Mutations in a minibinder against a Eubacteriaceae hydrolase

The target is a HAD-IA family hydrolase from Eubacteriaceae.

Target sequence: MSEIKGVVFDMDGVIIDSEPTHFECNIRTLMDFNVISTYSDFEKYVGVADHVMWASIISENNLDTTVEKIIEKQDQHREILFKKESIKAVDGTINLIKLLSEKKYKIGLASSSPRNFINMILKELEISKYFDAVVSGNEVVRSKPEPDIYIKAASQIGVEPRLCVAIEDAKNGVHAAKSAGMFTIGFKNVNSGNQDLSSAHKIIYHMNEVMEILFP

Starting binder sequence: QEYSEEEARKEFQKLLDEFKDDPDIDTNIDIESVDVDYLQTNLKIFENLEPEEKRELLKKFIKIAKKQ

Folding the sequences together gives this model.
């Protein structure tokens, strides 16, 4: 790990403890389209861009609607549910970001969320200034588990993927980061559903373990 | 909160009873016929809702569950 020059963060489940809120948002959205659902119905979509998820759900349920119409409703629920008072940082992540910046690492963000939502979160947590690059899932061709978002994040922070560490909480994200050629840390977040992180190079249970991996 | 299957049905029945006199909510639903995972999920959602928001979401849930 002595050669690592970049760290690329996922946002949901890594920076903010947000997956339960996204699950609730999606469950409410499906009710608007006359389908009741469960948290487990959405576990396989953790880390997947909204348009890919909804296209799959429309097909599986034969819904008489479009991805665009569902996302419009989802955005309305997201705004309500993610009001300022519901934003919770993952314990230790903000301190980790500050330490990495102090140590001159290049810091990227690779999130399947829309850019305006990402910007709102980073502003609310007052951490926008630490990121050398931010990539939204809407700005890449293929969603996680494809590597596109991590390749773009590495390029934008100016660091080759093999010199980057990625931090992910979801199976799809771990696969994306590994396929990009990054050393991948799987963060076991109990709130992200039952995620299979076994393909990660390391599994951690708290963000304070990351510095031990970088500086053994 | 984790709800056992029996706890989920009991708590959901209490929720229905809370609104039994509301003319806009049809609480005549056979909750034994609803998959418990749906009850457990929606109980978690309802726990911290304001009363009017809880009311509107419960109304949607019941309408959908009766169709299925």
């Amino acid at each position: 790990m002595s050669e690592i020059k970049g760290v690329v963060f996922d946002m949901d489940g890594v920076i903010i403890d947000s997956e339960p809120t996204h699950f609730e948002c999606n469950i409410r959205t499906l009710m608007d389209f006359n389908v009741i659902s469960t948290y487990s119905d959405f576990e396989k979509y953790v880390g997947v861009a909204d348009h890919v998820m909804w296209a799959s759900i429309i097909s599986e349920n034969n819904l008489d609607t479009t991805v665009e119409k569902i996302i419009e409703k989802q955005d309305q629920h997201r705004e309500i549910l993610f009001k300022k008072e519901s934003i919770k940082a993952v314990d230790g992540t903000i301190n980790l970001i500050k330490l990495l910046s102090e140590k001159k690492y290049k810091i990227g963000l690779a999130s399947s969320s829309p850019r305006n939502f990402i910007n709102m979160i980073l502003k609310e947590l007052e951490i926008s200034k630490y990121f050398d690059a931010v990539v939204s899932g809407n700005e890449v061709v293929r969603s996680k588990p494809e590597p596109d978002i991590y390749i773009k994040a590495a390029s934008q922070i100016g660091v080759e993927p093999r010199l980057c560490v990625a931090i992910e909480d979801a199976k799809n994200g771990v696969h994306a980061a590994k396929s990009a050629g990054m050393f991948t840390i799987g963060f076991k977040n109990v709130n992200s559903g039952n995620q299979d992180l076994s393909s990660a190079h390391k599994i951690i249970y708290h963000m304070n373990e990351v510095m031990e991996i970088l500086f053994p | 909160q984790e709800y056992s299957e029996e706890e989920a049905r009991k708590e959901f029945q209490k929720l229905l009873d809370e609104f039994k006199d509301d003319p806009d909510i049809d609480t005549n639903i056979d909750i034994e016929s609803v998959d418990v995972d749906y009850l457990q999920t929606n109980l978690k959602i309802f726990e911290n809702l304001e009363p009017e928001e809880k009311r509107e979401l419960l109304k949607k849930f019941i309408k959908i569950a009766k169709k299925q």

Every structure and outcome here is a computational prediction, and none comes from an experiment.

Trial 1 changes the binder's Y to F at position 38 and K to M at position 60. I'd call the pair a predicted loser for binding against the starting design, which serves as the reference. Y38, in helix 2, lies against the target's I36, S37 and T38, while K60, in helix 3, forms a salt bridge with target D32. The variant has no reliable placement. Methionine cannot form that bridge, but the missing tyrosine hydroxyl may also matter.

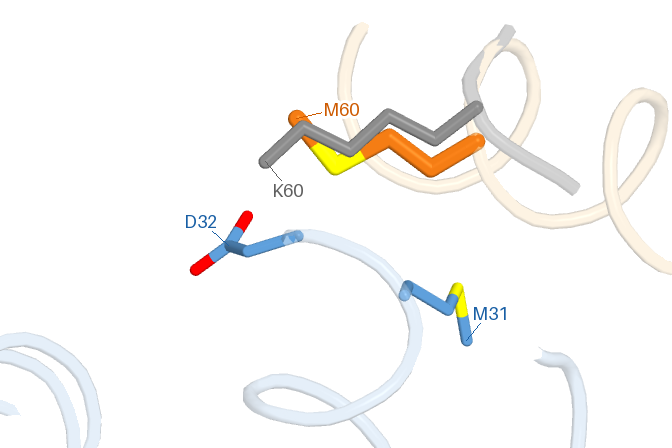
K to M at position 60, overlaid on the reference pose, with the old side chain gray, the new one orange and target M31 and D32 blue. Here and below, any dashes link polar atoms that lie close in one sampled model; the text counts only contacts that most of the models share.

Trial 2 combines D to N at position 37 with K to L at position 60. Introduced into this binder, they are a predicted setback for binding. D37, in helix 2, only grazes target T38, so losing the charge that pairs with target D32 seems the likelier cause. The mutations are not separated, however, and the resulting pose is uncertain.

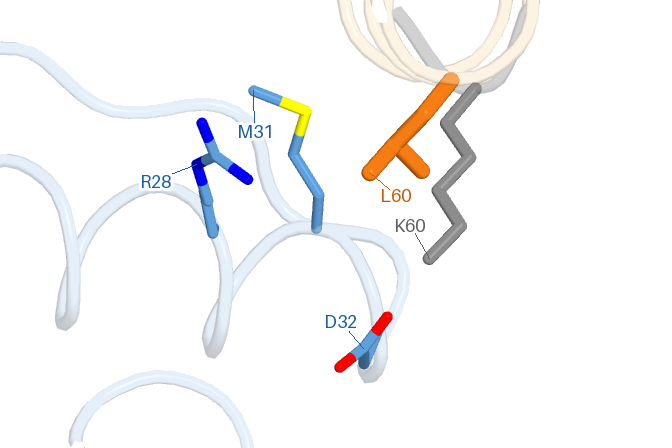
K to L at position 60, overlaid on the reference pose, with target R28, M31 and D32.

Trial 3 is I to L at position 64, in helix 3. The mutation compromises predicted affinity. I64 nestles against the target's M31, N34, V35 and I36, and with leucine no dependable complex emerges. The side chains are equal in size and both hydrophobic, which suggests that the position of the branch matters.

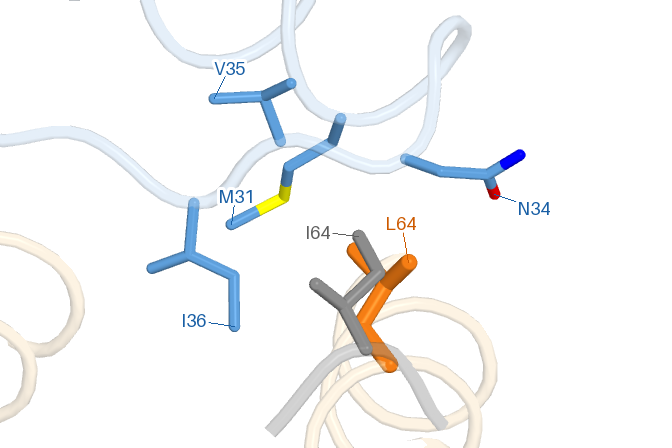
I to L at position 64, with target M31, N34, V35 and I36.

Trial 4 is Y to E at position 38. Per the model, it probably enhances recognition of the target. Glutamate keeps contact with target I36 and T38 but gives up S37, and the binder's D37 settles against target T38. An aromatic ring appears unnecessary here, perhaps because glutamate's methylene groups supply enough packing. This variant becomes the reference.

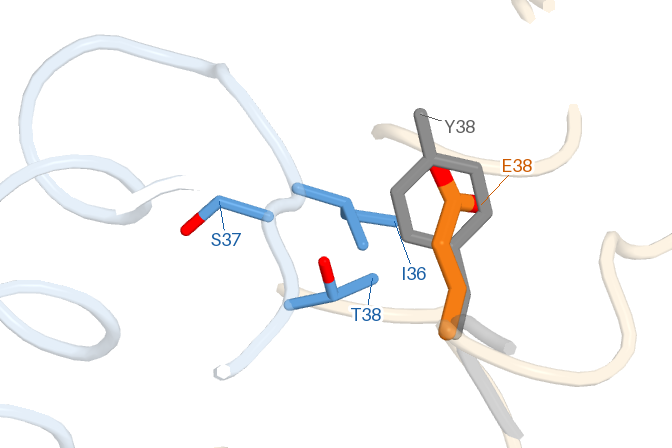
Y to E at position 38, with target I36, S37 and T38.

Trial 5 is F to V at position 61, in helix 3. I'd call this a heavy loser for predicted binding. F61 rests on target I36, and the valine variant cannot be placed with confidence. The much shorter side chain probably leaves a hydrophobic gap.

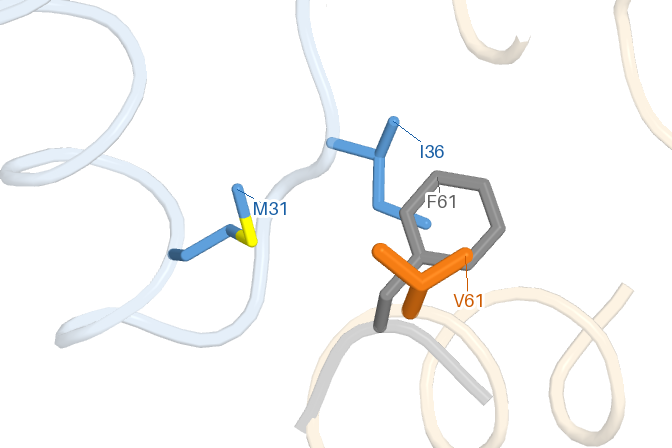
F to V at position 61, overlaid on the reference pose, with target M31 and I36.

Trial 6 pairs I to D at position 45 with F to V at position 61. Together they are a large setback for modelled binding. I45, in helix 2, lies against target E24 and I27, where aspartate would remove hydrophobic surface and bring like charges together. No trustworthy pose results, but V61 is already very damaging alone, so the aspartate's share is unknown.

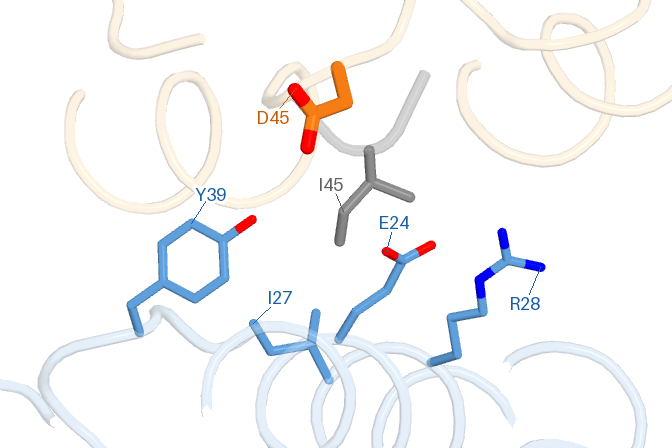
I to D at position 45, overlaid on the reference pose, with target E24, I27, R28 and Y39.

Trial 7 is I to V at position 64. The mutation spares predicted affinity, and the reference stands. Valine keeps target N34 and I36 and trades M31 for V35. The binder's F61 picks up target M31, while its D37 eases off target T38. Valine, like isoleucine and unlike leucine, branches at the beta carbon, which may be why it is tolerated.

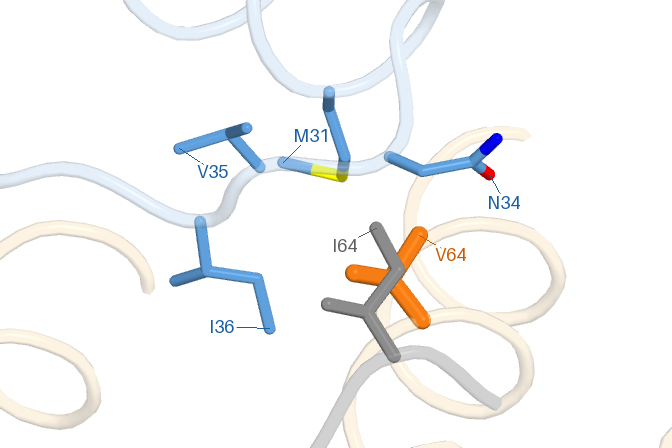
I to V at position 64, with target M31, N34, V35 and I36.

Trial 8 makes N to M at position 48 and K to R at position 60. Per the model, the pair probably impairs recognition severely. N48 sits in a loop with no lasting target contact, whereas K60 lies along target M31 and bridges to D32. The variant finds no convincing pose. Arginine keeps the charge, so either its bulkier tip fits poorly, the loop methionine does harm, or both.

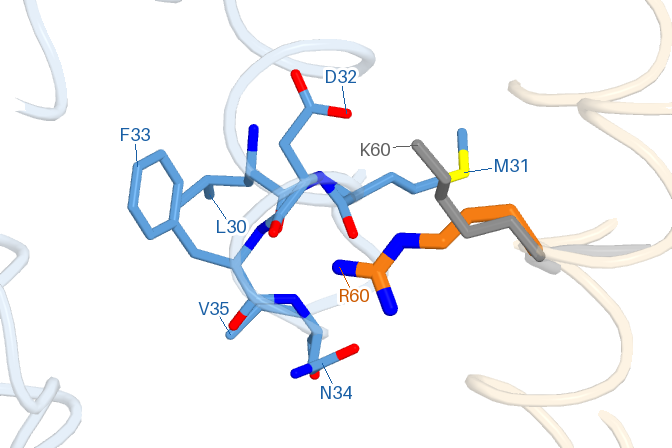
K to R at position 60, overlaid on the reference pose, with target L30 through V35.

Trial 9 is Q to R at position 68, the binder's C terminus. I'd call this a big winner for predicted binding. Q68 has no persistent partner on the target, and arginine merely brushes target I36, so the contacts do not explain a gain this large. R68 joins E38 in the reference.

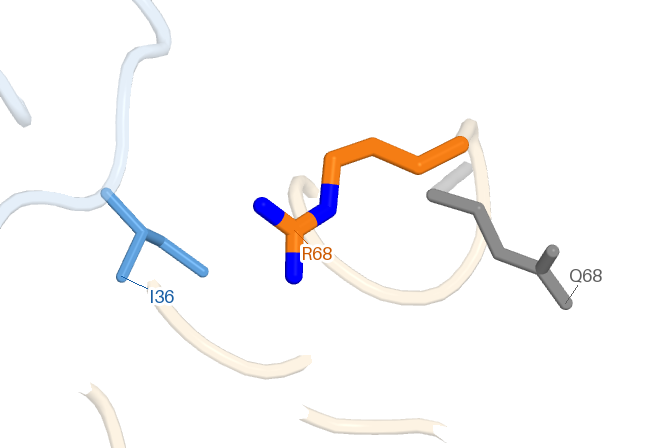
Q to R at position 68, with target I36.

Trial 10 makes I to V at position 45 and L to V at position 57. In this binder, they are a major setback for computed binding. I45 meets target E24 and I27, and L57, in helix 3, covers target M31. With each shortened by a carbon, the binding mode becomes uncertain. Lost hydrophobic reach is a plausible cause, at either site or both.

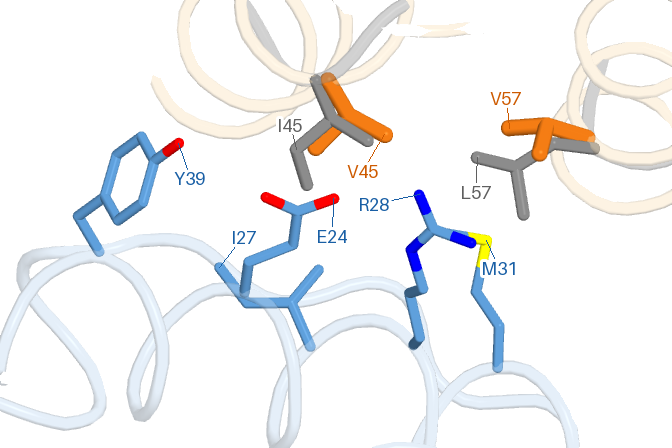
I to V at position 45 and L to V at position 57, overlaid on the reference pose, with target E24, I27, R28, M31 and Y39.

Trial 11 is L to D at position 49, in a loop. The mutation leaves predicted affinity about the same and is not kept. Leucine only skims target R28, whereas aspartate forms a salt bridge with it but also sits near the negative target E24. The attraction and repulsion may cancel.

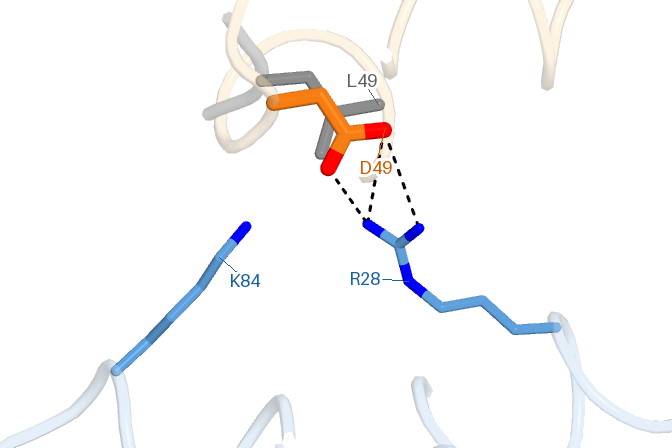
L to D at position 49, with target R28 and K84.

Trial 12 makes Q to R at position 40 and N to Q at position 42, both in helix 2. Per the model, the pair probably enhances recognition, and both enter the reference. Position 40 has no stable target contact before or after. N42 lightly touches target I27, M31, I36 and S37, and Q42 only I27 and M31. The binder's F61 gains target M31 as its D37 loosens from target T38. The benefit may be indirect, and neither mutation can be credited alone.

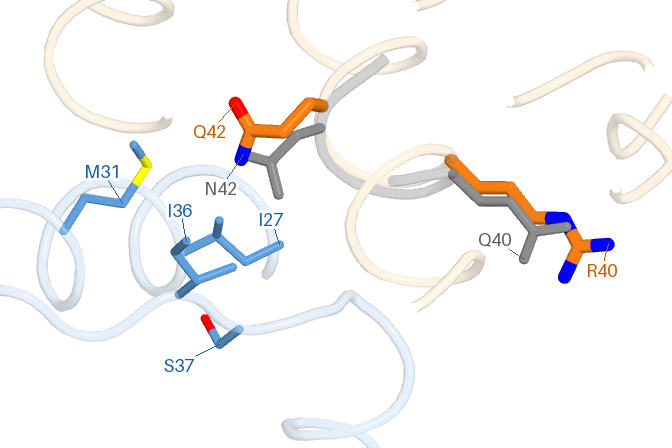
Q to R at position 40 and N to Q at position 42, with target I27, M31, I36 and S37.

Trial 13 makes E to D at position 38 and I to L at position 45. I'd call the pair a loser for predicted binding, by a wide margin. The shorter D38 keeps target I36 but loses T38, and L45 keeps target E24 but exchanges I27 for Y39. The binder's T41 loses its hydrogen bond to the backbone of target Y39, and F61 leaves target M31, although R68 closes onto target I36. These conservative swaps seem to shift the fit across the interface.

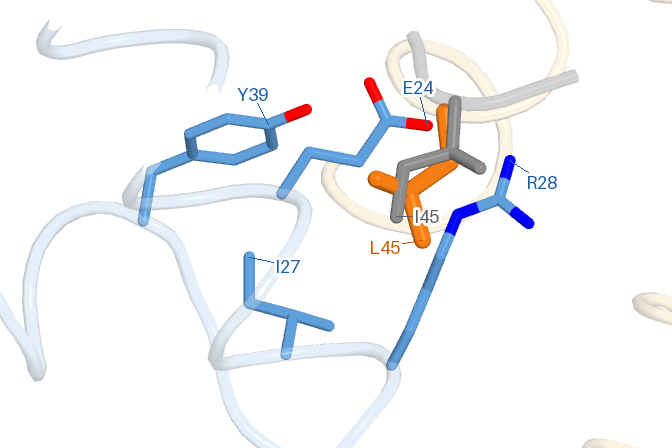
I to L at position 45, with target E24, I27, R28 and Y39.

Trial 14 makes I to W at position 45 and K to Q at position 60. Introduced together, they are a severe setback for predicted binding. No credible pose remains. Tryptophan may be too bulky for isoleucine's place against target E24 and I27, and neutral glutamine cannot sustain the salt bridge to target D32.

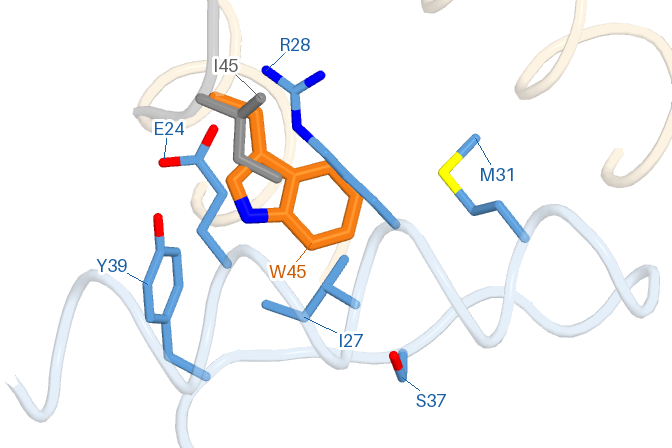
I to W at position 45, overlaid on the reference pose, with target E24, I27, R28, M31, S37 and Y39.

Trial 15 is K to I at position 60. The mutation compromises computed affinity. Isoleucine preserves the packing against target M31 but loses the salt bridge to D32. With nothing else mutated, this is direct support for the idea that lysine's charge contributes.

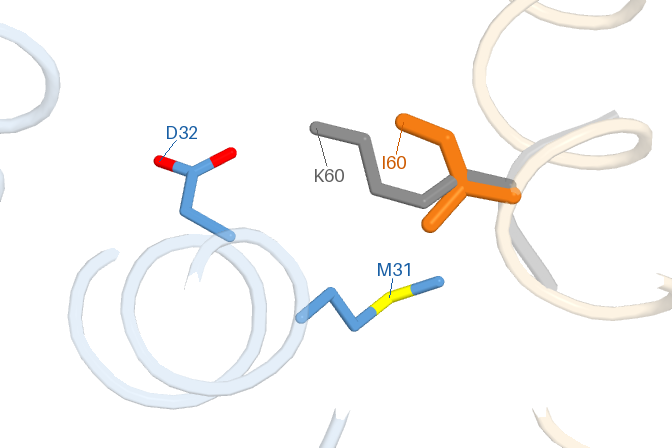
K to I at position 60, with target M31 and D32.

Trial 16 is D to E at position 37. Per the model, it probably leaves recognition intact, and the reference is unchanged. The longer side chain turns a glancing touch on target T38 into firmer packing, which apparently adds little.

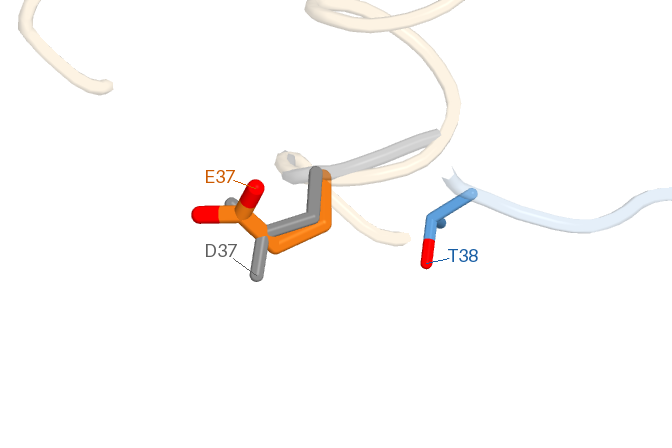
D to E at position 37, with target T38.

Trial 17 is N to K at position 48. I'd call it neutral for predicted binding, and it is not carried forward. Where asparagine has no steady partner, lysine forms a salt bridge with target E24. The binder's D37 also firms up against target T38, but F61 loses target M31, which may offset the gains.

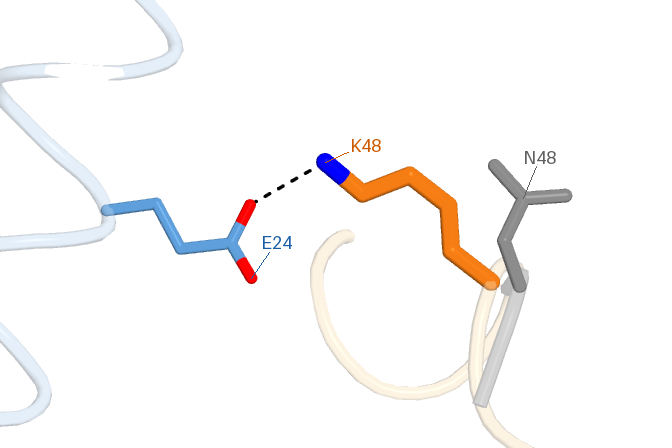
N to K at position 48, with target E24.

Trial 18 makes E to K at position 38 and Q to E at position 42. In this binder, they are a large setback for modelled binding. K38 holds target I36 but loses T38, while E42 grazes target I27 and M31 as glutamine does. The hydrogen bond from binder T41 to target Y39 disappears, as does the packing of K60 against target M31. Either change of charge could be responsible.

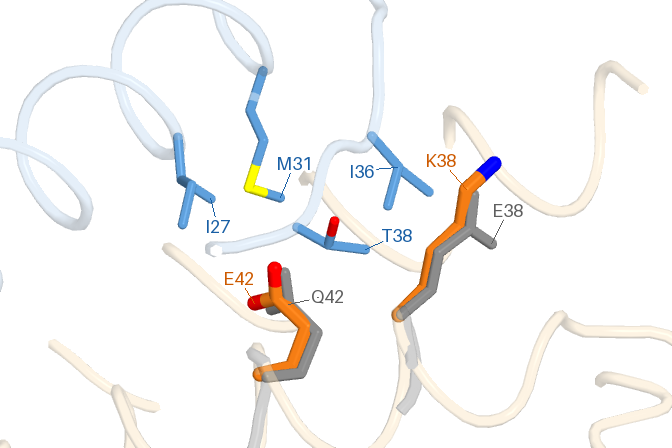
E to K at position 38 and Q to E at position 42, with target I27, M31, I36 and T38.

The best design is the reference from trial 12, which carries E38, R40, Q42 and R68 and is predicted to bind far better than the start, with a confidently modelled interface.

Final binder sequence: QEYSEEEARKEFQKLLDEFKDDPDIDTNIDIESVDVDELRTQLKIFENLEPEEKRELLKKFIKIAKKR

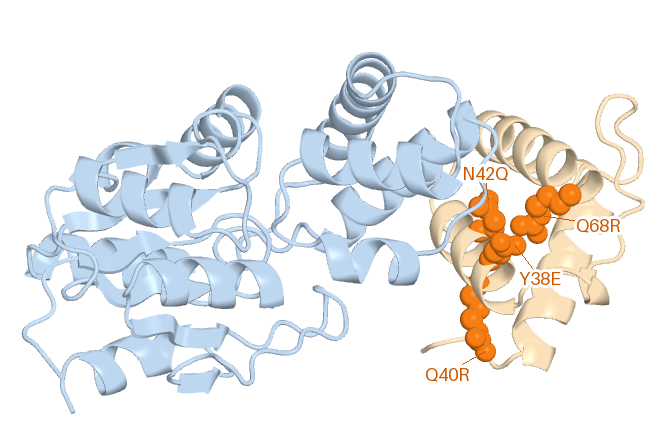
The final complex, with the target pale blue, the binder pale orange and side chains that differ from the start as orange spheres.

The predictions favor a binder that covers the target's I27, M31 and I36 with closely fitted hydrophobic side chains and makes polar contacts around them. On binder helix 2, they favor glutamate at 38 reaching target I36 and T38, threonine at 41 hydrogen bonding to the backbone of target Y39, lysine at 44 lying against that tyrosine, and isoleucine at 45 against target E24 and I27. On helix 3, they favor leucine at 57 over target M31, lysine at 60 paired with target D32, a large hydrophobe such as phenylalanine at 61, and beta-branched isoleucine or valine at 64. The binder's R68 and its R40 and Q42 pair are worth keeping, although their direct contacts explain little.

The predictions disfavor removing the charge at binder position 60, shrinking 61 and placing leucine at 64. Replacing the binder's I45, L57 or E38 also looks risky, though that evidence comes only from paired mutations. Added salt bridges from loop positions 48 and 49 bring no net predicted gain.